Substitutions in an antibody Fv against a HicB family protein

The target was a predicted nuclease of the RNase H fold, HicB family, from Hyphomicrobiales.

Target sequence: MTVTYTIHLRPEPEGGFTVLVPALPEVVSYGETREEAVEHGREAIQAVLEYYDAEGIARPEDVVPLVERVTVAA

Starting Fv, numbered sequentially along each chain: VH: EVQLVQSGAEVKKPGESLKISCQAFGYKSTHYQIEWIRQMPGQGLEWIGLIYPEESRTNYNENFKGQATLSADKSSSTAYLQWSSLKASDTAMYFCARSDGYSVASRIADYWGQGTMVTVSS VL: DVVMTQTPLSLPVTPGEPASISCTSGQSVSENSLFVVPHWYLQKPGQSPKLLIYKTSNRASGVPDRFSGSGSGTDFTLKISRVEAEDVGVYFCSQSRIFTATFGQGTKLEIK

The two are predicted to dock like this:
């Protein structure tokens, strides 16, 4: 049985990606590459869900933000 | 080089409040958190809480909820610890530390500030 | 909360001899412990704590190889193969489980 959570990858000025999880705002992870960031995000999500299960805290539903691009005058 | 610089020592009376600062230098990445730890004279380390400055998210040691308040100013790369209604038993060295944010399950405090001595006496 | 228990609390050592510090994790209110991945810090006299060993066995940058960490489950050990005068201070083990952290009581290492 698997569950899916949305992650944000935010590029850092010094390289790498910060990983945030909209449904799990406590999670902050990081990877030097996109692939590493996704893997570290997966590990962090798993750790938090196991903690929630152990503590009897309900798992939140996934949060899927809408993302829009807008063009403005420069 | 990463460095955390804390505000200077303070002498307080019981019932007064405290606000100490921790300014971070030498890194730009936004995944790091700032943790606060205190050490009473001759004693061990007590974790107070953490703040993730990018999102202003805090987590506290249950023993200090209602007393400690953590905040941050991203523009100055400065975190703050506020303590309301000080008691003599709050006399301690207060440290800030940067935690590596790539694993929420095993945060690593890799750089510590120099400490702020707070003395609370009548 | 996870309780970290250190032994010994006081450790006098003759220079050049080995030293060993034990850290044991336990629950104060629950038997469930999903993650205990300890770190070790050294606080030299008059200084802030500094990271020594992270994730059980990894030496922090600049830490001599005479320091080693090991362990699994609930039992963890910090070893110094040959103690030097500069190693004097208080050693703390710690854990950071998800959103909290706790420290052991500290082990004061002194030269006899």
């Amino acid at each position: 049985m698997t569950v899916t959570y949305t992650i944000h990858l935010r590029p850092e000025p010094e390289g790498g990606f910060t990983v945030l999880v909209p449904a799990l705002p406590e999670v902050v992870s990081y990877g030097e590459t996109r692939e590493e960031a996704v893997e570290h995000g997966r590990e962090a999500i798993q750790a938090v869900l196991e903690y929630y299960d152990a503590e009897g805290i309900a798992r939140p539903e996934d949060v899927v933000p809408l993302v829009e691009r807008v063009t403005v005058a420069a | 080089e990463v460095q955390l610089v804390q505000s200077g020592a303070e002498v307080k009376k019981p019932g007064e409040s405290l606000k100490i600062s921790c300014q971070a230098f030498g890194y730009k990445s936004t995944h790091y958190q700032i943790e606060w730890i205190r050490q009473m004279p001759g004693q061990g380390l007590e974790w107070i809480g953490l703040i993730y400055p990018e999102e202003s998210r805090t987590n506290y040691n249950e023993n200090f909820k209602g007393q400690a308040t953590l905040s941050a100013d991203k523009s100055s790369s400065t975190a703050y610890l506020q303590w309301s209604s000080l008691k003599a038993s709050d006399t301690a060295m207060y440290f800030c530390a940067r935690s590596d944010g790539y694993s929420v399950a095993s945060r690593i405090a890799d750089y510590w500030g120099q400490g702020t001595m707070v003395t609370v006496s009548s | 909360d996870v309780v970290m228990t250190q032994t010994p609390l006081s450790l006098p050592v003759t220079p050049g001899e080995p030293a060993s510090i034990s850290c044991t994790s336990g629950q104060s209110v629950s038997e469930n412990s999903l993650f205990v991945v300890p770190h070790w810090y050294l606080q030299k006299p008059g200084q802030s704590p500094k990271l020594l060993i992270y994730k059980t066995s990894n030496r922090a940058s600049g830490v001599p190889d005479r320091f080693s960490g090991s362990g699994s489950g609930t039992d963890f050990t910090l070893k110094i193969s040959r103690v030097e005068a500069e190693d004097v201070g208080v050693y703390f083990c710690s854990q950071s489980r998800i959103f909290t952290a706790t420290f052991g009581q500290g082990t004061k290492l002194e030269i006899k």

Every structure and every verdict on binding here came from computation, not from experiment.

The first step combined heavy-chain Y102K and S103R, and the modelled interface deteriorated. Locally both looked reasonable: K102 kept the backbone hydrogen bond to target S29 and added a salt bridge to E32, while R103 paired with target E43. However, heavy-chain K28 and S29 lost their backbone bonds to target E14, and heavy-chain T30 let go of target R10, which may have outweighed the gains. The starting Fv remained the working design.

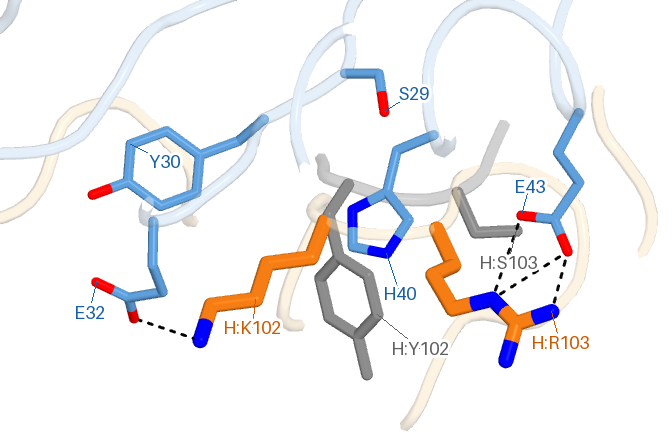
Heavy-chain Y102K and S103R near target S29, E32, H40 and E43, with old side chains gray, new ones orange and target residues blue. Dashes in these pictures mark polar contacts in a single prediction; the description keeps to bonds found in a majority of the models.

Next came heavy-chain S29I and G101H with light-chain F99P, a set the calculation strongly disfavored. No reliable pose emerged, so there were no new contacts to read. F99 had rested against target E26, V48, Y51 and Y52, and proline could hardly cover that largely hydrophobic patch, although either heavy-chain substitution might also have been responsible.

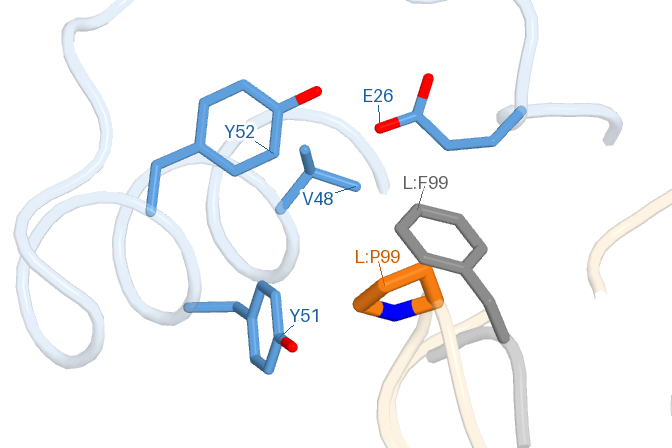
Light-chain F99P with target E26, V48, Y51 and Y52.

With heavy-chain R57V and light-chain I98V, the modelled interface deteriorated. V98 met the same target residues as the isoleucine, A47, V48 and Y51. V57 lay against target E26 and V28 but gave up the arginine's hydrogen bonds to the P25 and E26 backbone. The first heavy-chain loop also lost the same bonds as in the first step, and neither substitution was kept.

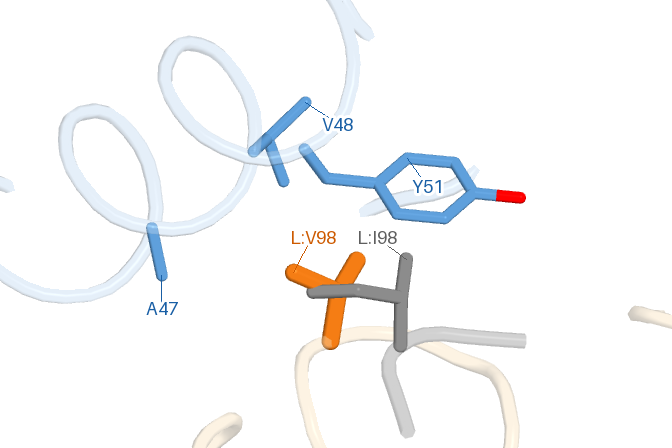
Light-chain I98V beside target A47, V48 and Y51.

The fourth step, heavy-chain H31R and G101K with light-chain E31G, was favored by the calculation. The pose shifted. Where H31 had simply leaned on target T18 and Y30, arginine formed salt bridges with E14 and E32 and a hydrogen bond to Y30. K101 settled along the target strand from V28 to Y30, which glycine had only grazed, and bonded backbone to backbone with Y30. Light-chain position 31 had no steady contact before or after, though removing a negative charge may have suited this acidic surface. All three entered the working design.

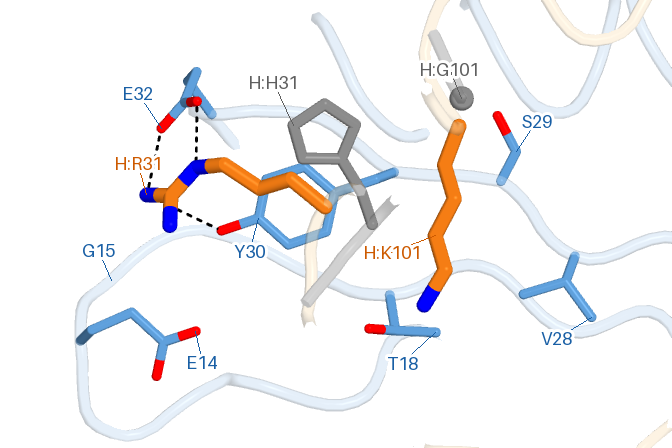
Heavy-chain H31R and G101K near target E14, T18, V28, S29, Y30 and E32, with the old binder laid onto the new pose.

Heavy-chain N59F and light-chain L34W followed, and the calculation disfavored them. Phenylalanine made fuller contact with target E26, but tryptophan only brushed target E50, where leucine had sat against E50, Y51 and A54. The indole was perhaps too bulky for that spot. Heavy-chain R31 and Y102 also lost their hydrogen bonds to target Y30 and E32, respectively.

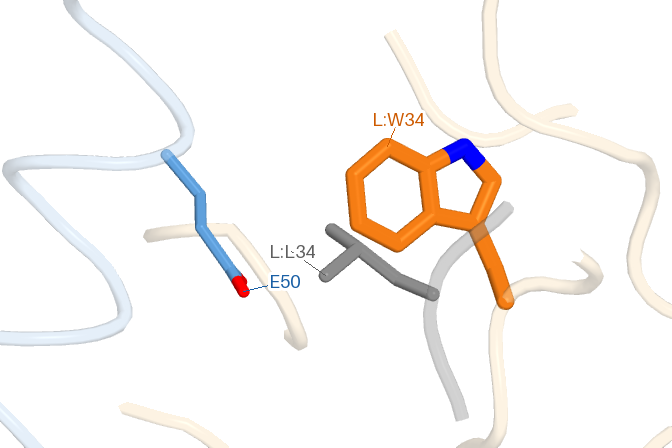
Light-chain L34W and target E50, with the old binder superimposed on the new pose.

The modelled interface deteriorated when heavy-chain N59W was paired with light-chain N32V. Tryptophan lay against target P25 and E26, but valine could not replace the asparagine's hydrogen bond to the backbone of target A54. Heavy-chain R31 lost its salt bridge to target E14, and heavy-chain K101 its backbone pairing with target Y30. Again, a ring at position 59 came with polar losses elsewhere.

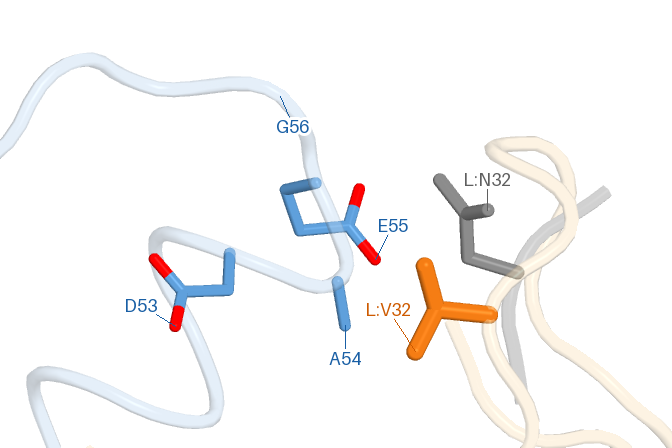
Light-chain N32V beside target D53, A54, E55 and G56.

The seventh step brought together heavy-chain R57V and Y102K, and the modelled interface improved. Lysine preserved the tyrosine's packing against target Y30, E32 and H40 while replacing a hydrogen bond to E32 with salt bridges to E32 and E36. V57 traded a bond to the target P25 backbone for contact with E26 and V28, and heavy-chain N59 now bonded to the target E26 backbone. Both were kept. Each had earlier belonged to a disfavored pair, so their value apparently depended on the accompanying residues or the shifted pose.

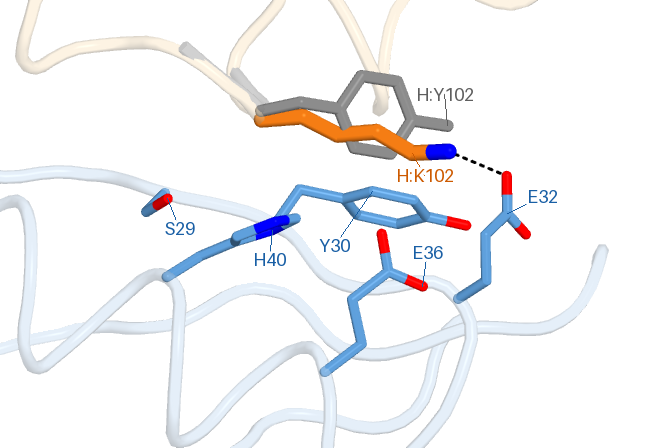
Heavy-chain Y102K among target S29, Y30, E32, E36 and H40.

Heavy-chain K28T with light-chain I98P left the modelled interface essentially unchanged. Threonine picked up contact with target E14. Proline held on to target A47 and V48 but not V27 and A44, and light-chain R97 lost a salt bridge to target E50. Gains and losses may have cancelled, and the working design stayed as it was.

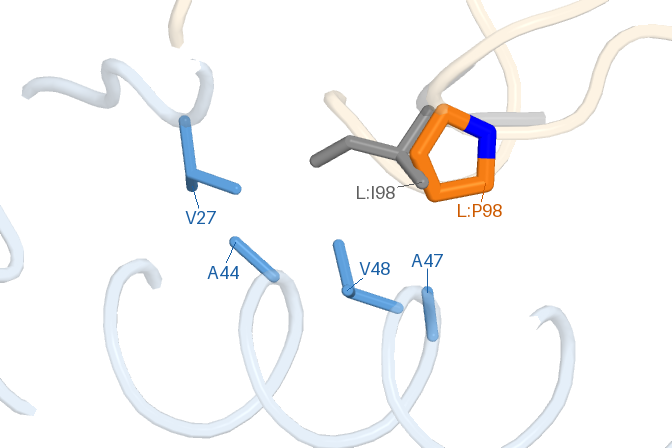
Light-chain I98P with target V27, A44, A47 and V48.

Heavy-chain S103R and A105V came next, and the calculation favored the pair. Serine had made no steady contact, whereas arginine reached the target helix, lying against H40 and forming a salt bridge with E43. V105 only skimmed target E43 and A47. Further away, heavy-chain R31 regained its links to target E14 and Y30 and bonded to the G15 backbone, although heavy-chain T30 and K101 lost some packing. Both substitutions were carried forward.

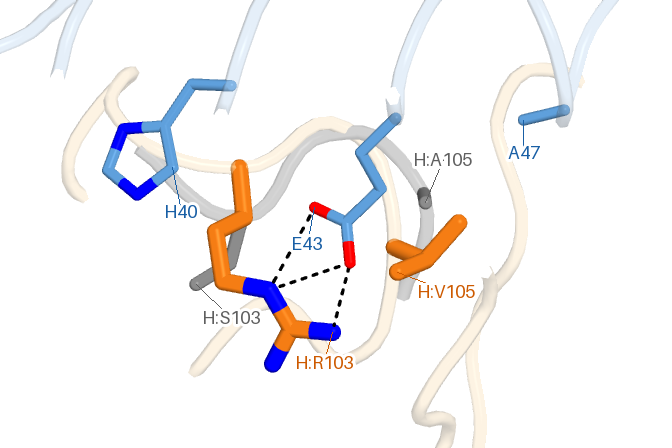
Heavy-chain S103R and A105V facing target H40, E43 and A47.

In the tenth step, heavy-chain R31N and Y52G were heavily disfavored, and the complex could not be placed with confidence. Asparagine lacked the charge and reach with which R31 had spanned target E14 and E32. Glycine removed the ring of Y52, which had covered target V28 and hydrogen-bonded to its backbone. Either loss could have been decisive.

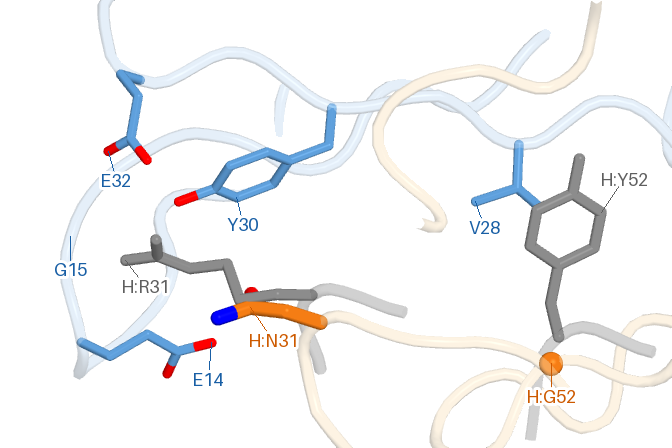
Heavy-chain R31N and Y52G with target E14, G15, V28, Y30 and E32.

Light-chain V29I and I98P made no appreciable difference to the calculation and were not adopted. Position 29 had no lasting contact with either side chain, and proline touched target A47 and V48 just as isoleucine had. A compact nonpolar residue seemed to be enough at position 98.

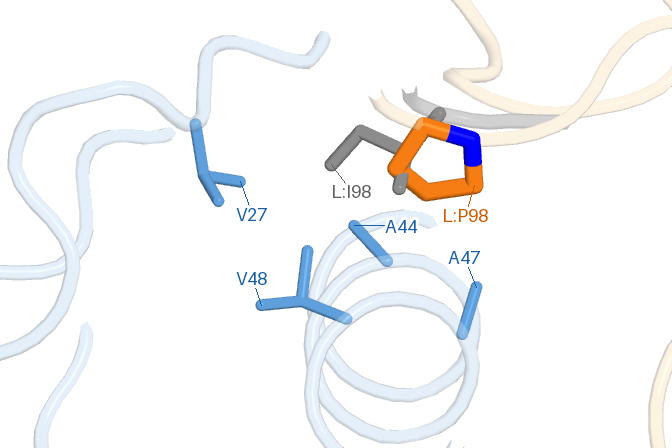
Light-chain I98P near target V27, A44, A47 and V48.

After heavy-chain S56G and light-chain F35P, the modelled interface was about the same. Neither serine nor glycine at position 56 engaged the target, and proline removed only a glancing contact between F35 and target E43. Little had apparently been at stake at either site, and the working design was retained.

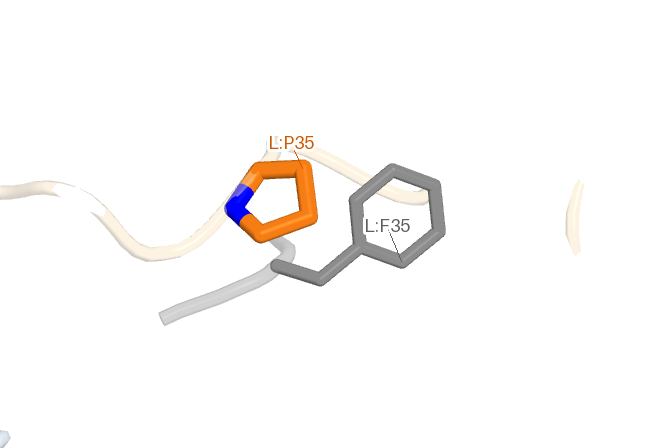
Light-chain F35P, with no target residue close enough to be drawn.

The thirteenth step introduced heavy-chain V57M and V105A, and the modelled interface deteriorated sharply. The local contacts did not explain so large a change: methionine kept target E26 and V28 and added P25, while alanine lost just a faint touch on target E43. The clearer difference was at heavy-chain R31, which lost its salt bridge to target E14 and its hydrogen bonds to G15 and Y30. One or both substitutions may have altered how the Fv sat.

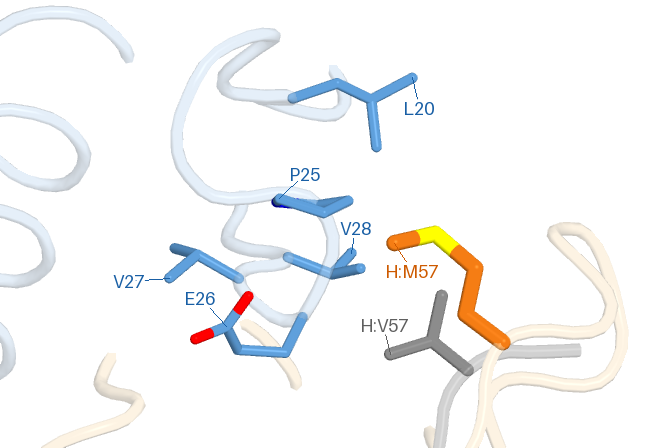
Heavy-chain V57M beside target L20, P25, E26, V27 and V28.

Light-chain L34N and F35Y were neutral in the calculation and were left out. Asparagine gave up the leucine's contact with target A47, as did light-chain I98, while tyrosine merely brushed target E43, Q46 and E50. Heavy-chain K101 recovered contact with target V28. This edge of the interface appeared fairly tolerant.

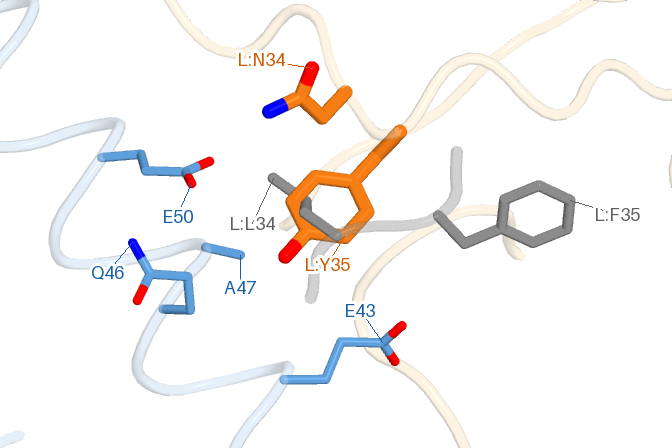
Light-chain L34N and F35Y near target E43, Q46, A47 and E50.

Heavy-chain R103E together with V105A was disfavored by the calculation. Glutamate made no steady contact where arginine had engaged target H40 and E43, as one would expect of an acid placed near another acid. Alanine still grazed target A47, but heavy-chain R31 again lost bonds to target E14, G15 and Y30, so the charge reversal could not take all the blame.

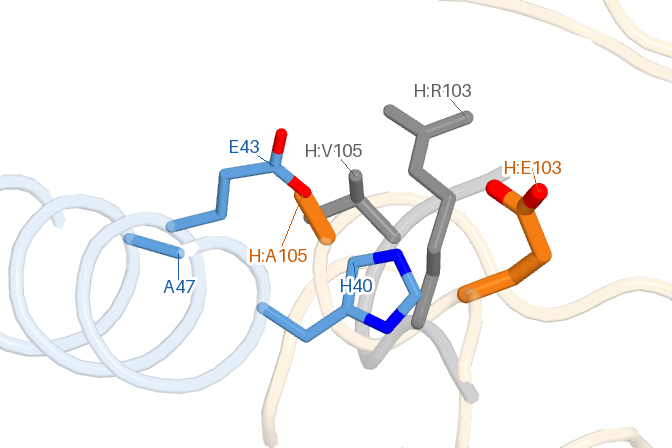
Heavy-chain R103E and V105A with target H40, E43 and A47.

Under heavy-chain T30L and N59K, the modelled interface deteriorated. Lysine kept the hydrogen bond to the target E26 backbone and added some packing there. Leucine, having no hydroxyl, lost the threonine's bond to target E14, and neighboring heavy-chain R31 lost its bond to target G15. The contacts pointed more toward position 30, though it was not changed alone.

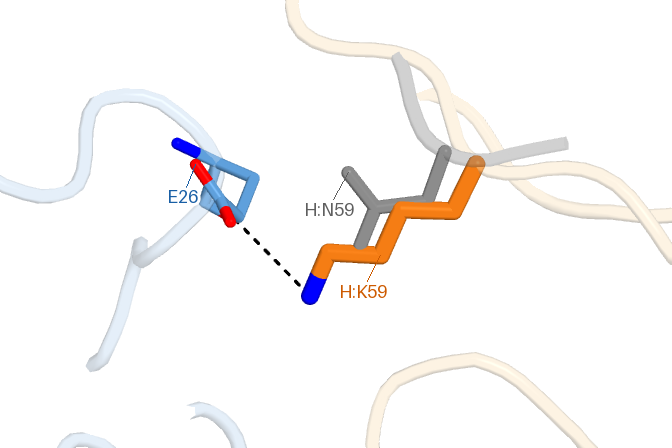
Heavy-chain N59K next to target E26.

The seventeenth step, heavy-chain K101A and V105A, was disfavored by a wide margin. Despite lying near the like charge of target R10, K101 had hydrogen-bonded to target T18, packed against Y30 and paired with its backbone. Alanine made only light contact with that stretch, much like the original glycine. Little changed around position 105, but the heavy-chain R31 bonds to target E14, G15 and Y30 slipped once more.

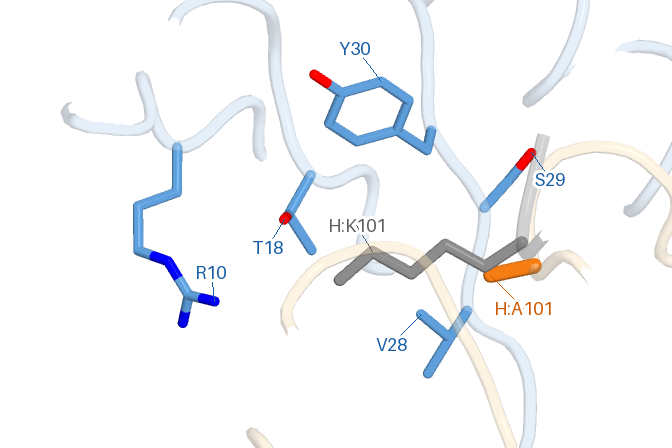
Heavy-chain K101A among target R10, T18, V28, S29 and Y30.

Heavy-chain R31H and K102Y restored two starting residues, and the modelled interface deteriorated markedly. Histidine still bonded to target Y30, and tyrosine kept the backbone bonds to target S29 and H40 and added a hydrogen bond to E36. What disappeared were the salt bridges to target E14 and E32 and the arginine's bonds to the E14 and G15 backbone, suggesting that neutral contacts were a poor replacement for charge here.

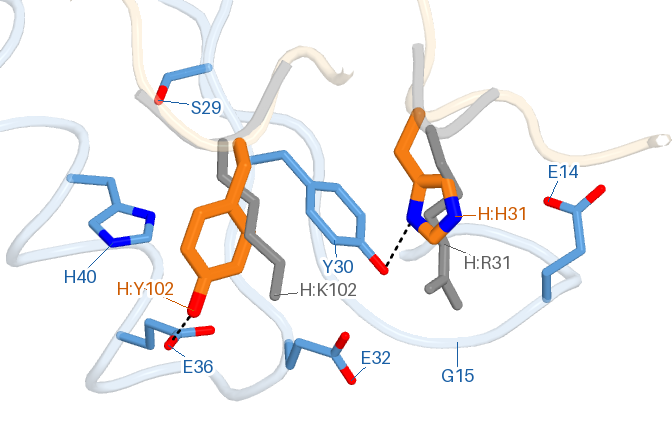
Heavy-chain R31H and K102Y with target E14, G15, S29, Y30, E32, E36 and H40.

The best design overall was the working design from the ninth step, carrying heavy-chain H31R, R57V, G101K, Y102K, S103R and A105V and light-chain E31G. The calculation favored it greatly over the start, and its interface was predicted with confidence.

Final sequence: VH: EVQLVQSGAEVKKPGESLKISCQAFGYKSTRYQIEWIRQMPGQGLEWIGLIYPEESVTNYNENFKGQATLSADKSSSTAYLQWSSLKASDTAMYFCARSDKKRVVSRIADYWGQGTMVTVSS VL: DVVMTQTPLSLPVTPGEPASISCTSGQSVSGNSLFVVPHWYLQKPGQSPKLLIYKTSNRASGVPDRFSGSGSGTDFTLKISRVEAEDVGVYFCSQSRIFTATFGQGTKLEIK

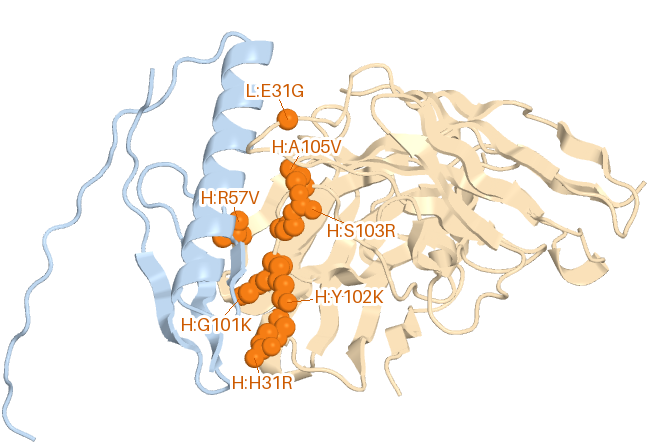
The whole final complex, with the target pale blue, the binder pale orange and side chains that differ from the start as orange spheres.

Taken together, the predictions favored long, positively charged side chains facing the target's glutamates: heavy-chain R31 at target E14 and E32, heavy-chain K102 at target E32, and heavy-chain R103 at target E43. Between them, heavy-chain K101 and K102 held the target strand at S29 and Y30 through backbone hydrogen bonds. Charge alone was not sufficient, since K102 and R103 were favored only once R31 and K101 were present, and because substitutions always came in groups, individual roles remained inferences.

Around that center, the favored design kept a small hydrogen-bonding residue at heavy-chain 30, tyrosine at heavy-chain 52 and valine at heavy-chain 57 over target V28, and asparagine at heavy-chain 59 by target E26. Nonpolar heavy-chain V104 and light-chain I98 and F99 covered the target helix at A44, A47, V48 and Y51, with proline tolerated at 98. Heavy-chain V105 seemed worth keeping despite its slight contacts, since every step that reverted it was disfavored and loosened heavy-chain R31. The predictions argued against combinations that shortened heavy-chain 31, 52 or 101, put an acid at heavy-chain 103, placed large rings at heavy-chain 59 or light-chain 34, or removed the ring at light-chain 99.